Designing a nanobody against a bacterial thioredoxin domain-containing protein

The starting design is a 115-residue nanobody that sits against a short helix and the neighbouring loops and strands of its target, a bacterial thioredoxin domain-containing protein. Every structure and every verdict on binding here comes from prediction, not measurement.

Target: MNRPFAAVEPLRSQIDALPGPALIEFGAPWCGYCLAAQPLLEAALAAYPNLPHVKIEDGPGRRLGRSFQVKLWPTLIFIAQGQELARLVRPTTVDEIVQALRRFPGQV

Starting nanobody: QVQLVESGGALVQPGGSLRLSCAASGFTFDSGVIRWYRQAPGKEREWVAGMFILLEIISYEDSVKGRFTISRDDARNTVYLQMNSLKPEDTAVYYCNVFVERDYWGQGTQVTVSS

Predicted complex (target, then binder):
Amino acid sequence: MNRPFAAVEPLRSQIDALPGPALIEFGAPWCGYCLAAQPLLEAALAAYPNLPHVKIEDGPGRRLGRSFQVKLWPTLIFIAQGQELARLVRPTTVDEIVQALRRFPGQV
Amino acid sequence: QVQLVESGGALVQPGGSLRLSCAASGFTFDSGVIRWYRQAPGKEREWVAGMFILLEIISYEDSVKGRFTISRDDARNTVYLQMNSLKPEDTAVYYCNVFVERDYWGQGTQVTVSS
């Protein structure tokens, strides 16, 4: 399911305060690369139904994306306990995403 | 002045259930990252469950998944930890924490699981 990107923007410090694993996707609904990534994400995340997957709208004036130095869409941030474990920019394969997901410790 | 007050800790038998409460004043929970921690005697404090309402995130430490549930009641500005299938290993002081721009901690509530 291609859920909409949230306009709501938390502080970077609140993202860093999340205790468990999360996948944060930066992008925009009109972005062709974002649309192309959605079936890859759906396939990869099918084995991870309990992993929070949050889509954050990025663009001019969007501080959270800048705090992660997002330059291209989509950028996928794999984060746990304030630590960025991996990031992917414009992924083109399911395997790229699966390999990044395996960096999460424990059960996700 | 932000204050967090935990309640609901008790002595229960293995397999039992408890619901802990964390009442807040001085802020609303929808503005922070909510976390439950526990600390058993002689051990480091460990994370148990977390909730970030703004992004609709809920997460649990592996040993409590499927047994514990974090929830909230906005009308009472209160967060809960429902603990089911309790084990002696769950014996600890449970702390409510919220991170807004810094950490705020409650005083803790004692949970003891013993036959």
């Amino acid at each position: 399911m291609n859920r909409p990107f949230a306009a709501v923007e938390p502080l970077r410090s609140q993202i860093d305060a999340l205790p468990g694993p999360a996948l944060i996707e930066f992008g925009a609904p009109w972005c062709g690369y974002c649309l192309a990534a959605q079936p890859l994400l759906e396939a990869a995340l099918a084995a991870y139904p309990n992993l929070p997957h949050v889509k954050i709208e990025d663009g001019p004036g969007r501080r959270l994306g800048r705090s992660f130095q997002v330059k291209l869409w989509p950028t996928l941030i794999f984060i746990a306990q304030g630590q960025e474990l991996a990031r992917l920019v414009r992924p083109t394969t399911v395997d790229e995403i699966v390999q990044a997901l395996r960096r999460f410790p424990g059960q996700v | 002045q932000v204050q967090l007050v935990e309640s609901g800790g008790a002595l229960v038998q293995p397999g039992g259930s408890l619901r802990l409460s964390c009442a807040a004043s001085g802020f609303t929970f929808d503005s922070g990252v909510i976390r439950w921690y526990r600390q058993a005697p002689g051990k480091e404090r460990e994370w148990v469950a977390g909730m970030f309402i703004l992004l609709e995130i809920i997460s649990y430490e592996d040993s409590v998944k499927g047994r514990f549930t974090i929830s909230r009641d906005d009308a009472r500005n209160t967060v809960y930890l429902q603990m089911n299938s309790l084990k002696p290993e769950d014996t600890a002081v449970y702390y409510c924490n919220v991170f807004v721009e810094r950490d705020y901690w409650g005083q803790g509530t004692q949970v003891t699981v013993s036959s």

Numbering runs sequentially along each chain, without an antibody scheme. The binder's CDR1 and CDR3 meet the target helix bearing S13, Q14 and A17, while CDR2 covers target P10, L18, P52 and V54. Framework W47 rests on target P19 and G20, and framework D62 and K65 hydrogen-bond to the backbone of target Q107. All mutations are in the binder, and each candidate is compared with the parent sequence, the best design so far.

1. Binder F99 lies against target S13, Q14 and A17. What happens with F99->D? Predicted binding is much weaker, and the model cannot place the nanobody reliably. A short, charged side chain probably cannot replace a ring covering this helix.

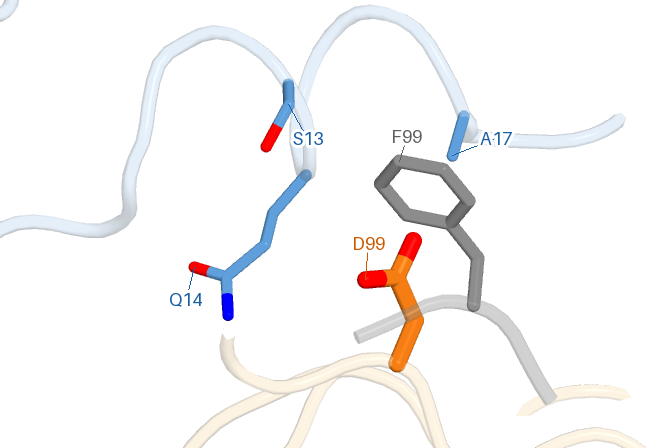
F99->D is shown beside target S13, Q14 and A17, with the old side chain gray, the new one orange and target residues blue. Throughout, dashed lines are the polar contacts of just the one model drawn; the description keeps to bonds found in a majority of the models.

2. How does F99->T fare on the same stretch of helix? The modelled interaction gets weaker. Threonine keeps target S13 and A17 but misses Q14. Binder V100 gains a backbone hydrogen bond to target S13, yet contacts with target L18, P19 and G20 are lost, suggesting that the smaller residue seats the nanobody less snugly.

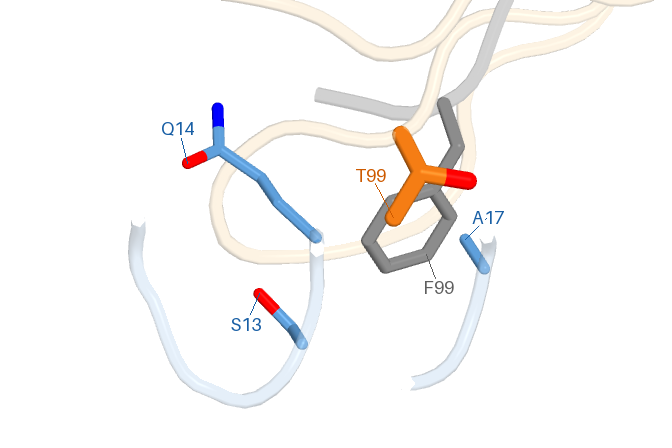
F99->T is shown with target S13, Q14 and A17.

3. What about F99->H at that helix, together with S31->D, where the serine makes a backbone hydrogen bond to target Q14? The pair is predicted to improve binding and becomes the parent sequence. D31 keeps the bond, and H99 preserves the ring's contacts while adding a hydrogen bond to target S13. A polar ring plausibly suits this partly polar surface, though the two mutations are not separated.

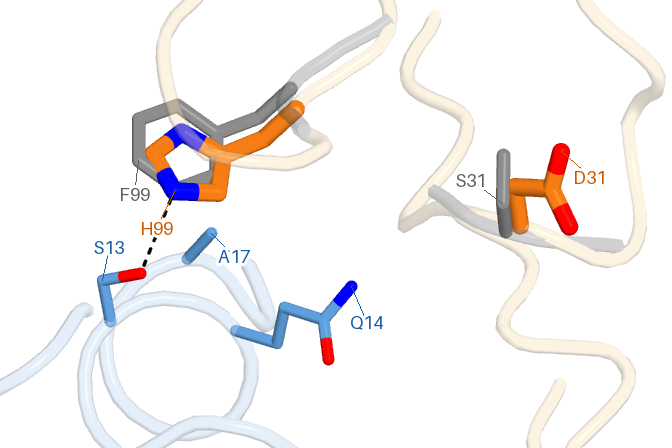
F99->H and S31->D appear with target S13, Q14 and A17.

4. Binder V33 touches target Q14, A17 and L18, G50 grazes target P19, and H99 bonds to target S13. What follows from V33->I, G50->F and H99->L? They are expected to hurt. F50 reaches target L18 and P19, but I33 and L99 retain only target Q14, and binder R35 loses its hold on target A17 and P19. The added bulk may push neighbours away.

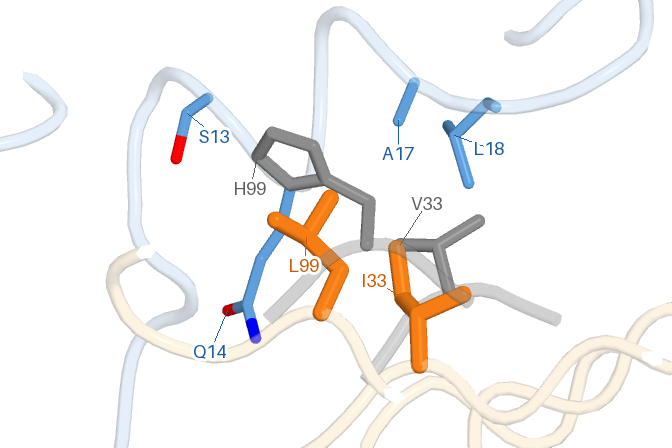
H99->L and V33->I appear with target S13, Q14, A17 and L18.

5. Suppose V33->I, at the contact with target Q14, A17 and L18, comes with G32->K, where the glycine just brushes Q14. Which way does it go? The predicted loss is large. K32 finds no lasting partner, I33 misses target L18, and H99 loses its bond to target S13. CDR1 may have little room for larger residues here.

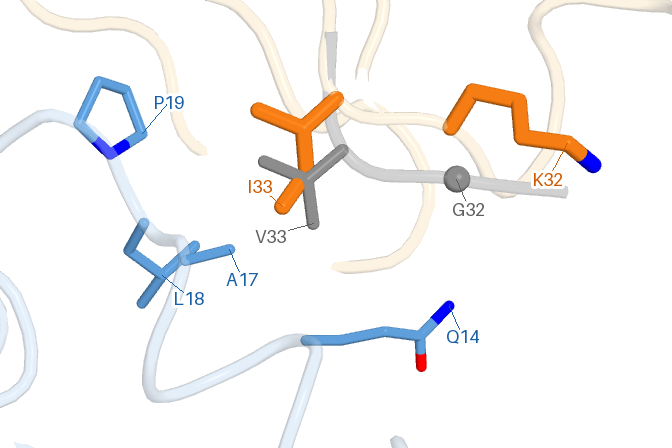
V33->I and G32->K are drawn with target Q14, A17, L18 and P19.

6. Binder V33 and F52 share target Q14 and L18, F52 also covers target P10, and E101 skims target L11 and S13. What do V33->P, F52->Y and E101->D do? They are predicted to impair binding severely. P33 keeps the valine's contacts, while D101 makes none that persist. Y52 hydrogen-bonds to target Q14 but leaves P10 for P19, and the new bond may not repay that rearrangement.

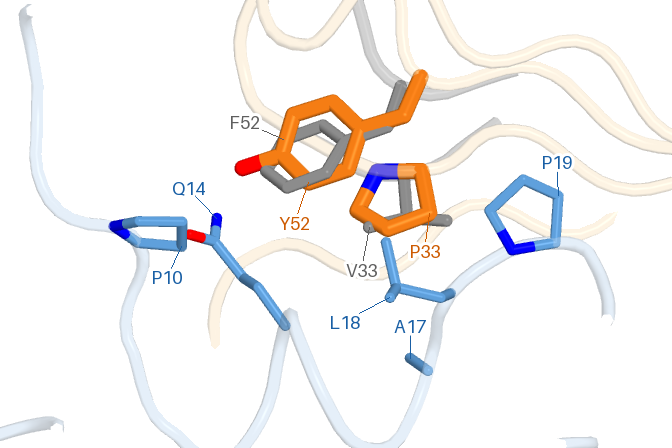
F52->Y and V33->P are drawn with target P10, Q14, A17, L18 and P19.

7. Binder I57 rests on target L18, P52 and V54, S59 grazes target G20, P21 and P52, and V100 skims the helix. How do I57->V, S59->R and V100->Y compare? The modelled interaction gets far weaker. V57 loses target V54, R59 bonds to the backbone of target N50, and Y100 remains marginal. The nanobody settles differently, losing the bond from R35 to target A17, perhaps to accommodate the long arginine at 59.

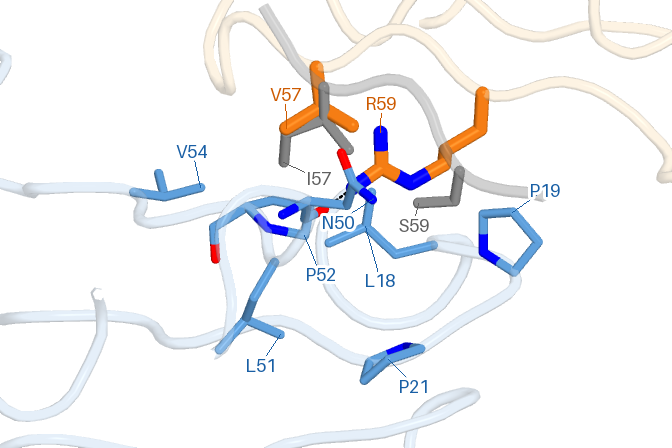
I57->V and S59->R appear with target residues including L18, P19, N50, P52 and V54.

8. Binder R35 bonds to the backbone of target A17 and leans on P19, while L55 touches target P10 and V54. What comes of R35->Y with L55->Y? A large predicted loss follows. The nanobody moves, with Y35 bonding to target L11 and Q14, and Y55 to the backbone of target P4 and K55. These bonds apparently cannot replace the original seating around target A17, L18 and G20.

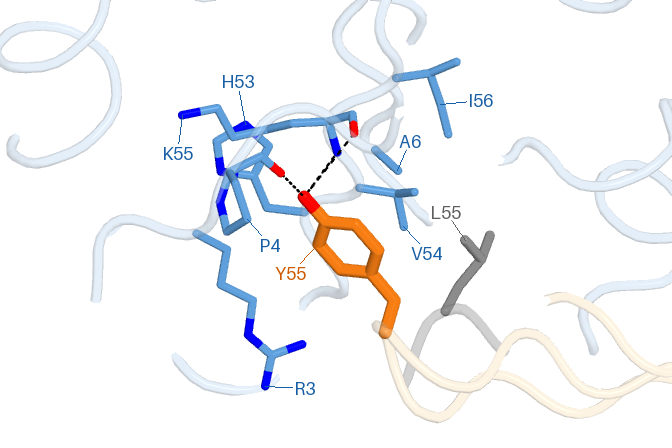
L55->Y is shown with target residues including R3, P4, V54 and K55.

9. Binder I57 covers target L18, P52 and V54, whereas S59 and E101 only brush the target. Where do I57->F, S59->E and E101->R lead? Predicted binding falls sharply, and no dependable complex emerges. With a new ring and two charge changes arriving together, the cause cannot be singled out.

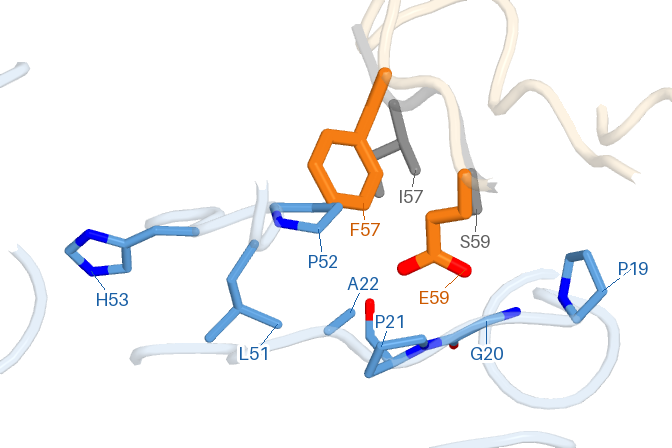
I57->F and S59->E are laid onto the parent's pose near target P19, G20, P21 and P52.

10. What if V33->A, at the contact with target Q14, A17 and L18, joins I58->P, at a residue that hardly reaches target P52? The combination is expected to hurt badly, and the binding arrangement becomes uncertain. Alanine may leave a gap against the helix, and proline, lacking a backbone NH, may disturb the CDR2 strand.

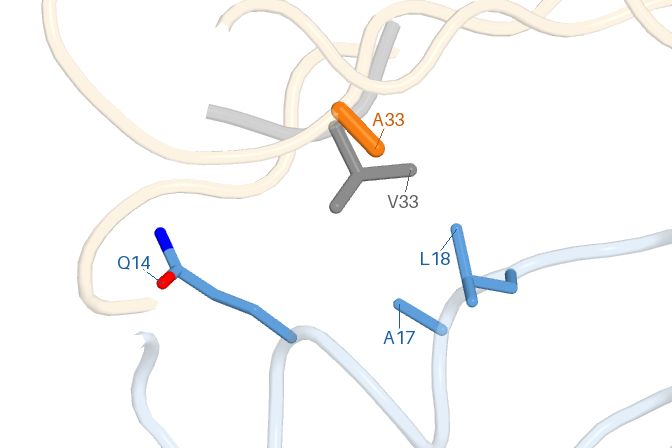
V33->A is laid onto the parent's pose beside target Q14, A17 and L18.

11. Binder V33 and H99 both meet target Q14 and A17, with V100 only skimming the helix. What is the effect of V33->P, H99->F and V100->L? Predicted binding is far weaker. P33 misses target L18, F99 loses Q14 and the bond to S13, and L100 has no stable partner. New contacts with target P19 seem not to offset a looser grip on the helix.

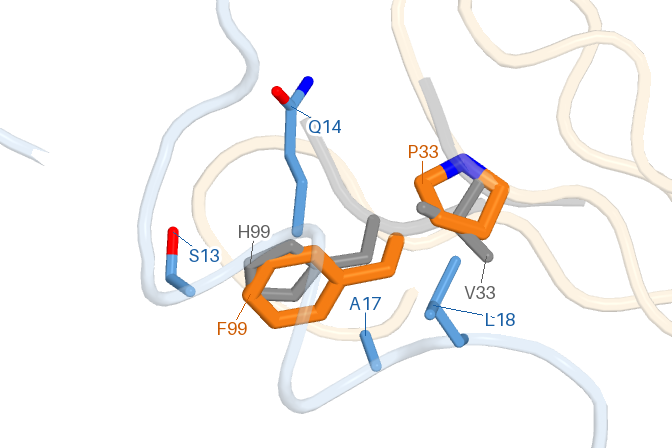
H99->F and V33->P appear with target S13, Q14, A17 and L18.

12. Binder I57 sits on target L18, P52 and V54. What does I57->Y do alone? The modelled interaction gets stronger, and this candidate becomes the parent sequence. Tyrosine gives up target V54 but keeps L18 and P52, adds P19 and A22, and hydrogen-bonds to the backbone of G20. Its ring and hydroxyl probably suit a nonpolar patch edged by exposed backbone.

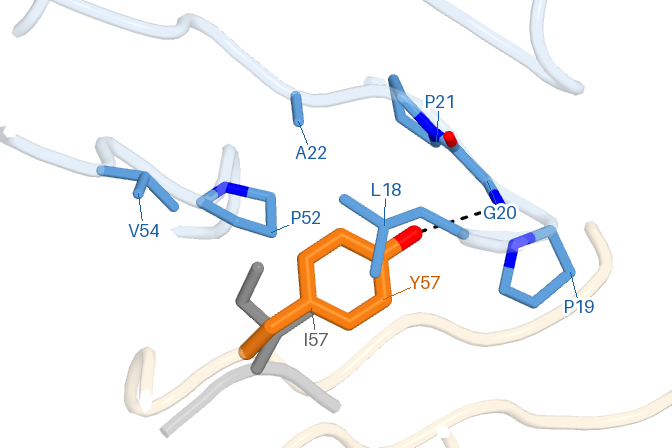
I57->Y is shown with target L18, P19, G20, A22, P52 and V54.

13. Binder R35 holds target A17 and P19, F52 covers target P10, Q14 and L18, and E101 grazes target L11 and S13. How do R35->S, F52->S and E101->F turn out? They are predicted to impair binding greatly. F101 settles against target L11, but S35 scarcely reaches P19 and S52 has no lasting contact. Shrinking two central side chains likely hollows out the interface.

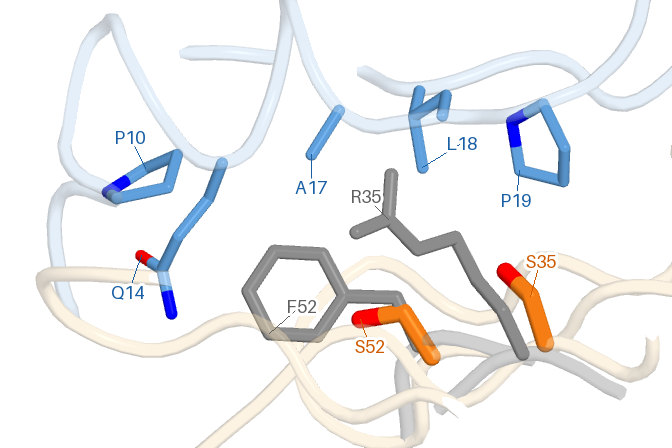
F52->S and R35->S are drawn with target P10, Q14, A17, L18 and P19.

14. Binder G32 lightly touches target Q14, I58 target P52, and S59 target G20 and P21. What happens under G32->S, I58->V and S59->Y? The predicted loss is steep, with no trustworthy placement of the nanobody. Crowding at 32 or 59 is possible, but there are no contacts to settle the question.

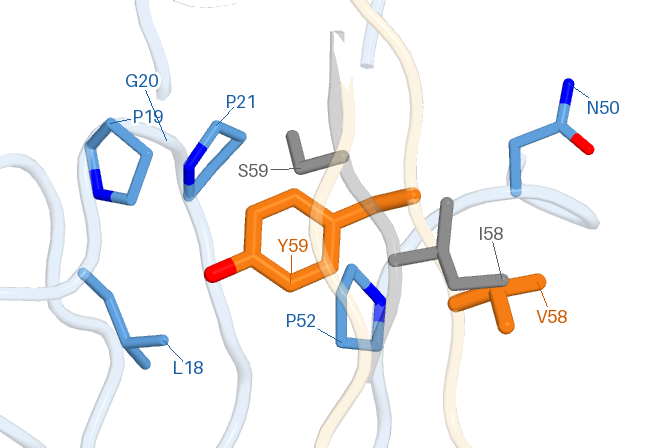
S59->Y and I58->V appear with target residues including G20, P21 and P52.

15. Binder R35 bonds to the backbone of target A17 and lies against P19. What does R35->Q change? The modelled interaction gets much weaker. Glutamine keeps both contacts, although binder V33 loses target A17 and binder Y57 loses target P19. Arginine's length and broad charged tip may help seat its neighbours, but the contacts only partly explain so large a drop.

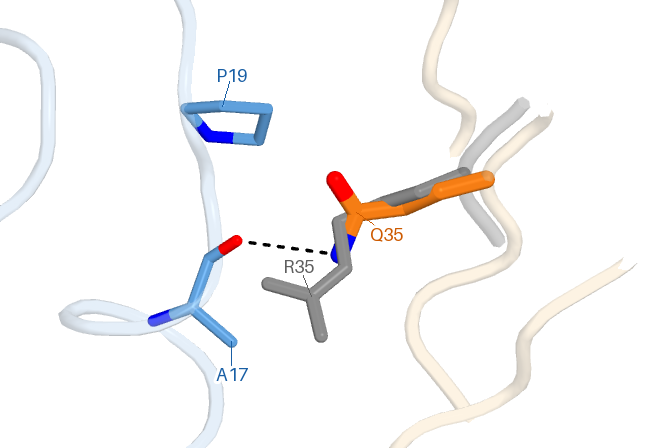
R35->Q is shown with target A17 and P19.

16. What about R35->K at those same contacts, with G32->S and G50->T, where the glycines graze target Q14 and P19 respectively? This set is expected to hurt greatly. K35 keeps the arginine's contacts, T50 meets target P19, and S32 stays marginal. Again binder V33 loses target A17 and binder Y57 loses target P19. Positive charge alone may not suffice at 35, though the other mutations cloud that inference.

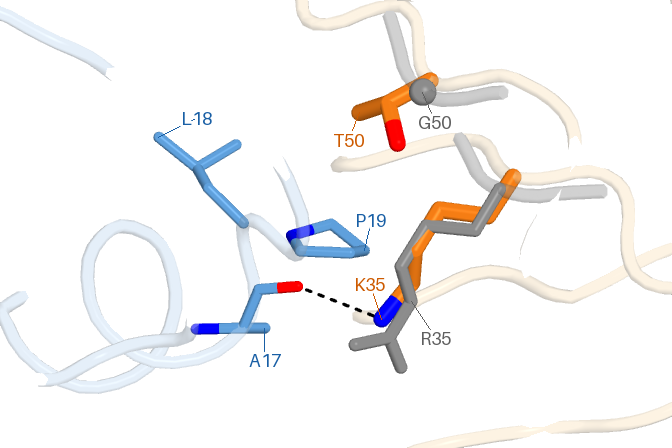
R35->K and G50->T appear with target A17, L18 and P19.

17. Binder F29 has no regular partner, L55 touches target P10 and V54, and V100 makes a backbone hydrogen bond to target Q14. What results from F29->L, L55->Y and V100->L? There is a predicted gain, and all three enter the parent sequence. L29 stays clear of the target and L100 loses the bond. Y55 keeps the leucine's contacts, adds target A6, E9 and I56, and bonds to the backbone of target V8. That reach is the likeliest explanation, though not isolated. Its contrast with candidate 8 may reflect the retention of R35.

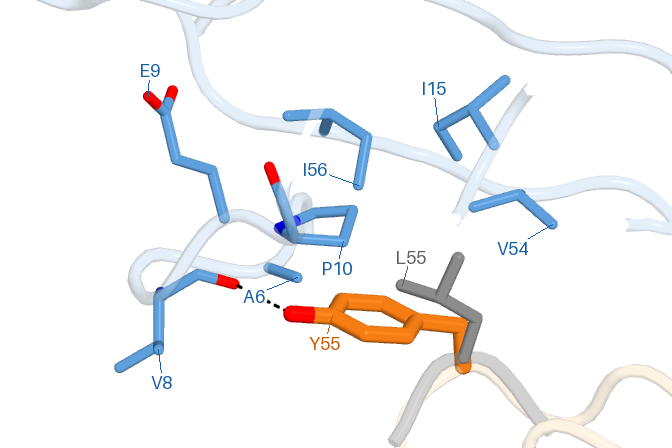
L55->Y is shown with target A6, V8, E9, P10, V54 and I56.

18. Binder Y55, Y57 and H99 hydrogen-bond to target V8, G20 and S13 respectively. How do Y55->L, Y57->V and H99->F fare? Predicted binding is weaker, so the parent sequence stays. All three bonds disappear. L55 covers less surface and V57 retains only target P52, while F99 still lies along the helix. Nonpolar contact alone seems to serve this group of positions less well.

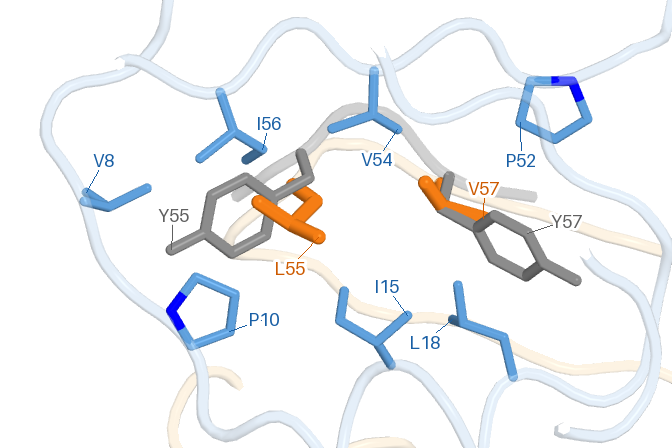
Y55->L and Y57->V appear with target V8, P10, L18, P52, V54 and I56.

The best design overall is candidate 17, which carries F29->L, S31->D, L55->Y, I57->Y, F99->H and V100->L. Its predicted binding is far stronger than the starting design's, and its interface is modelled with confidence.

Final nanobody: QVQLVESGGALVQPGGSLRLSCAASGFTLDDGVIRWYRQAPGKEREWVAGMFILYEYISYEDSVKGRFTISRDDARNTVYLQMNSLKPEDTAVYYCNVHLERDYWGQGTQVTVSS

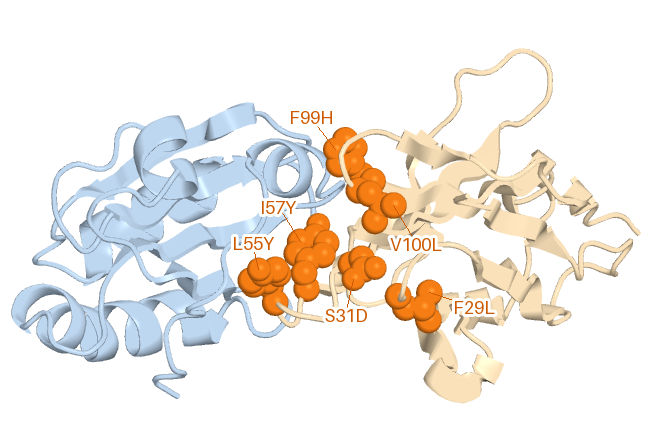
The final complex has the target in pale blue, the binder in pale orange and the side chains that differ from the start as orange spheres.

What does this target want from a binder? The predictions favor rings that both cover surface and hydrogen-bond: tyrosine at 57 toward target G20, tyrosine at 55 toward target V8, and histidine at 99 toward target S13. Only the gain at 57 comes from a lone mutation.

They also favor keeping the centre intact, with arginine at 35 against target A17 and P19, compact valine at 33 on the helix, and phenylalanine at 52 over target P10, Q14 and L18. Around these, binder D31 bonds to target Q14, W47 covers target P19 and G20, E56 forms a salt bridge with target R3, and D62 and K65 hold target Q107.

The predictions argue against replacing binder R35 or putting a small polar or acidic residue at 99. Enlarging binder G32, G50 or S59, or changing V33 or F52, also accompanies predicted losses, although always alongside other mutations. New contacts are favored when they leave the existing seating around target A17, L18 and P19 undisturbed.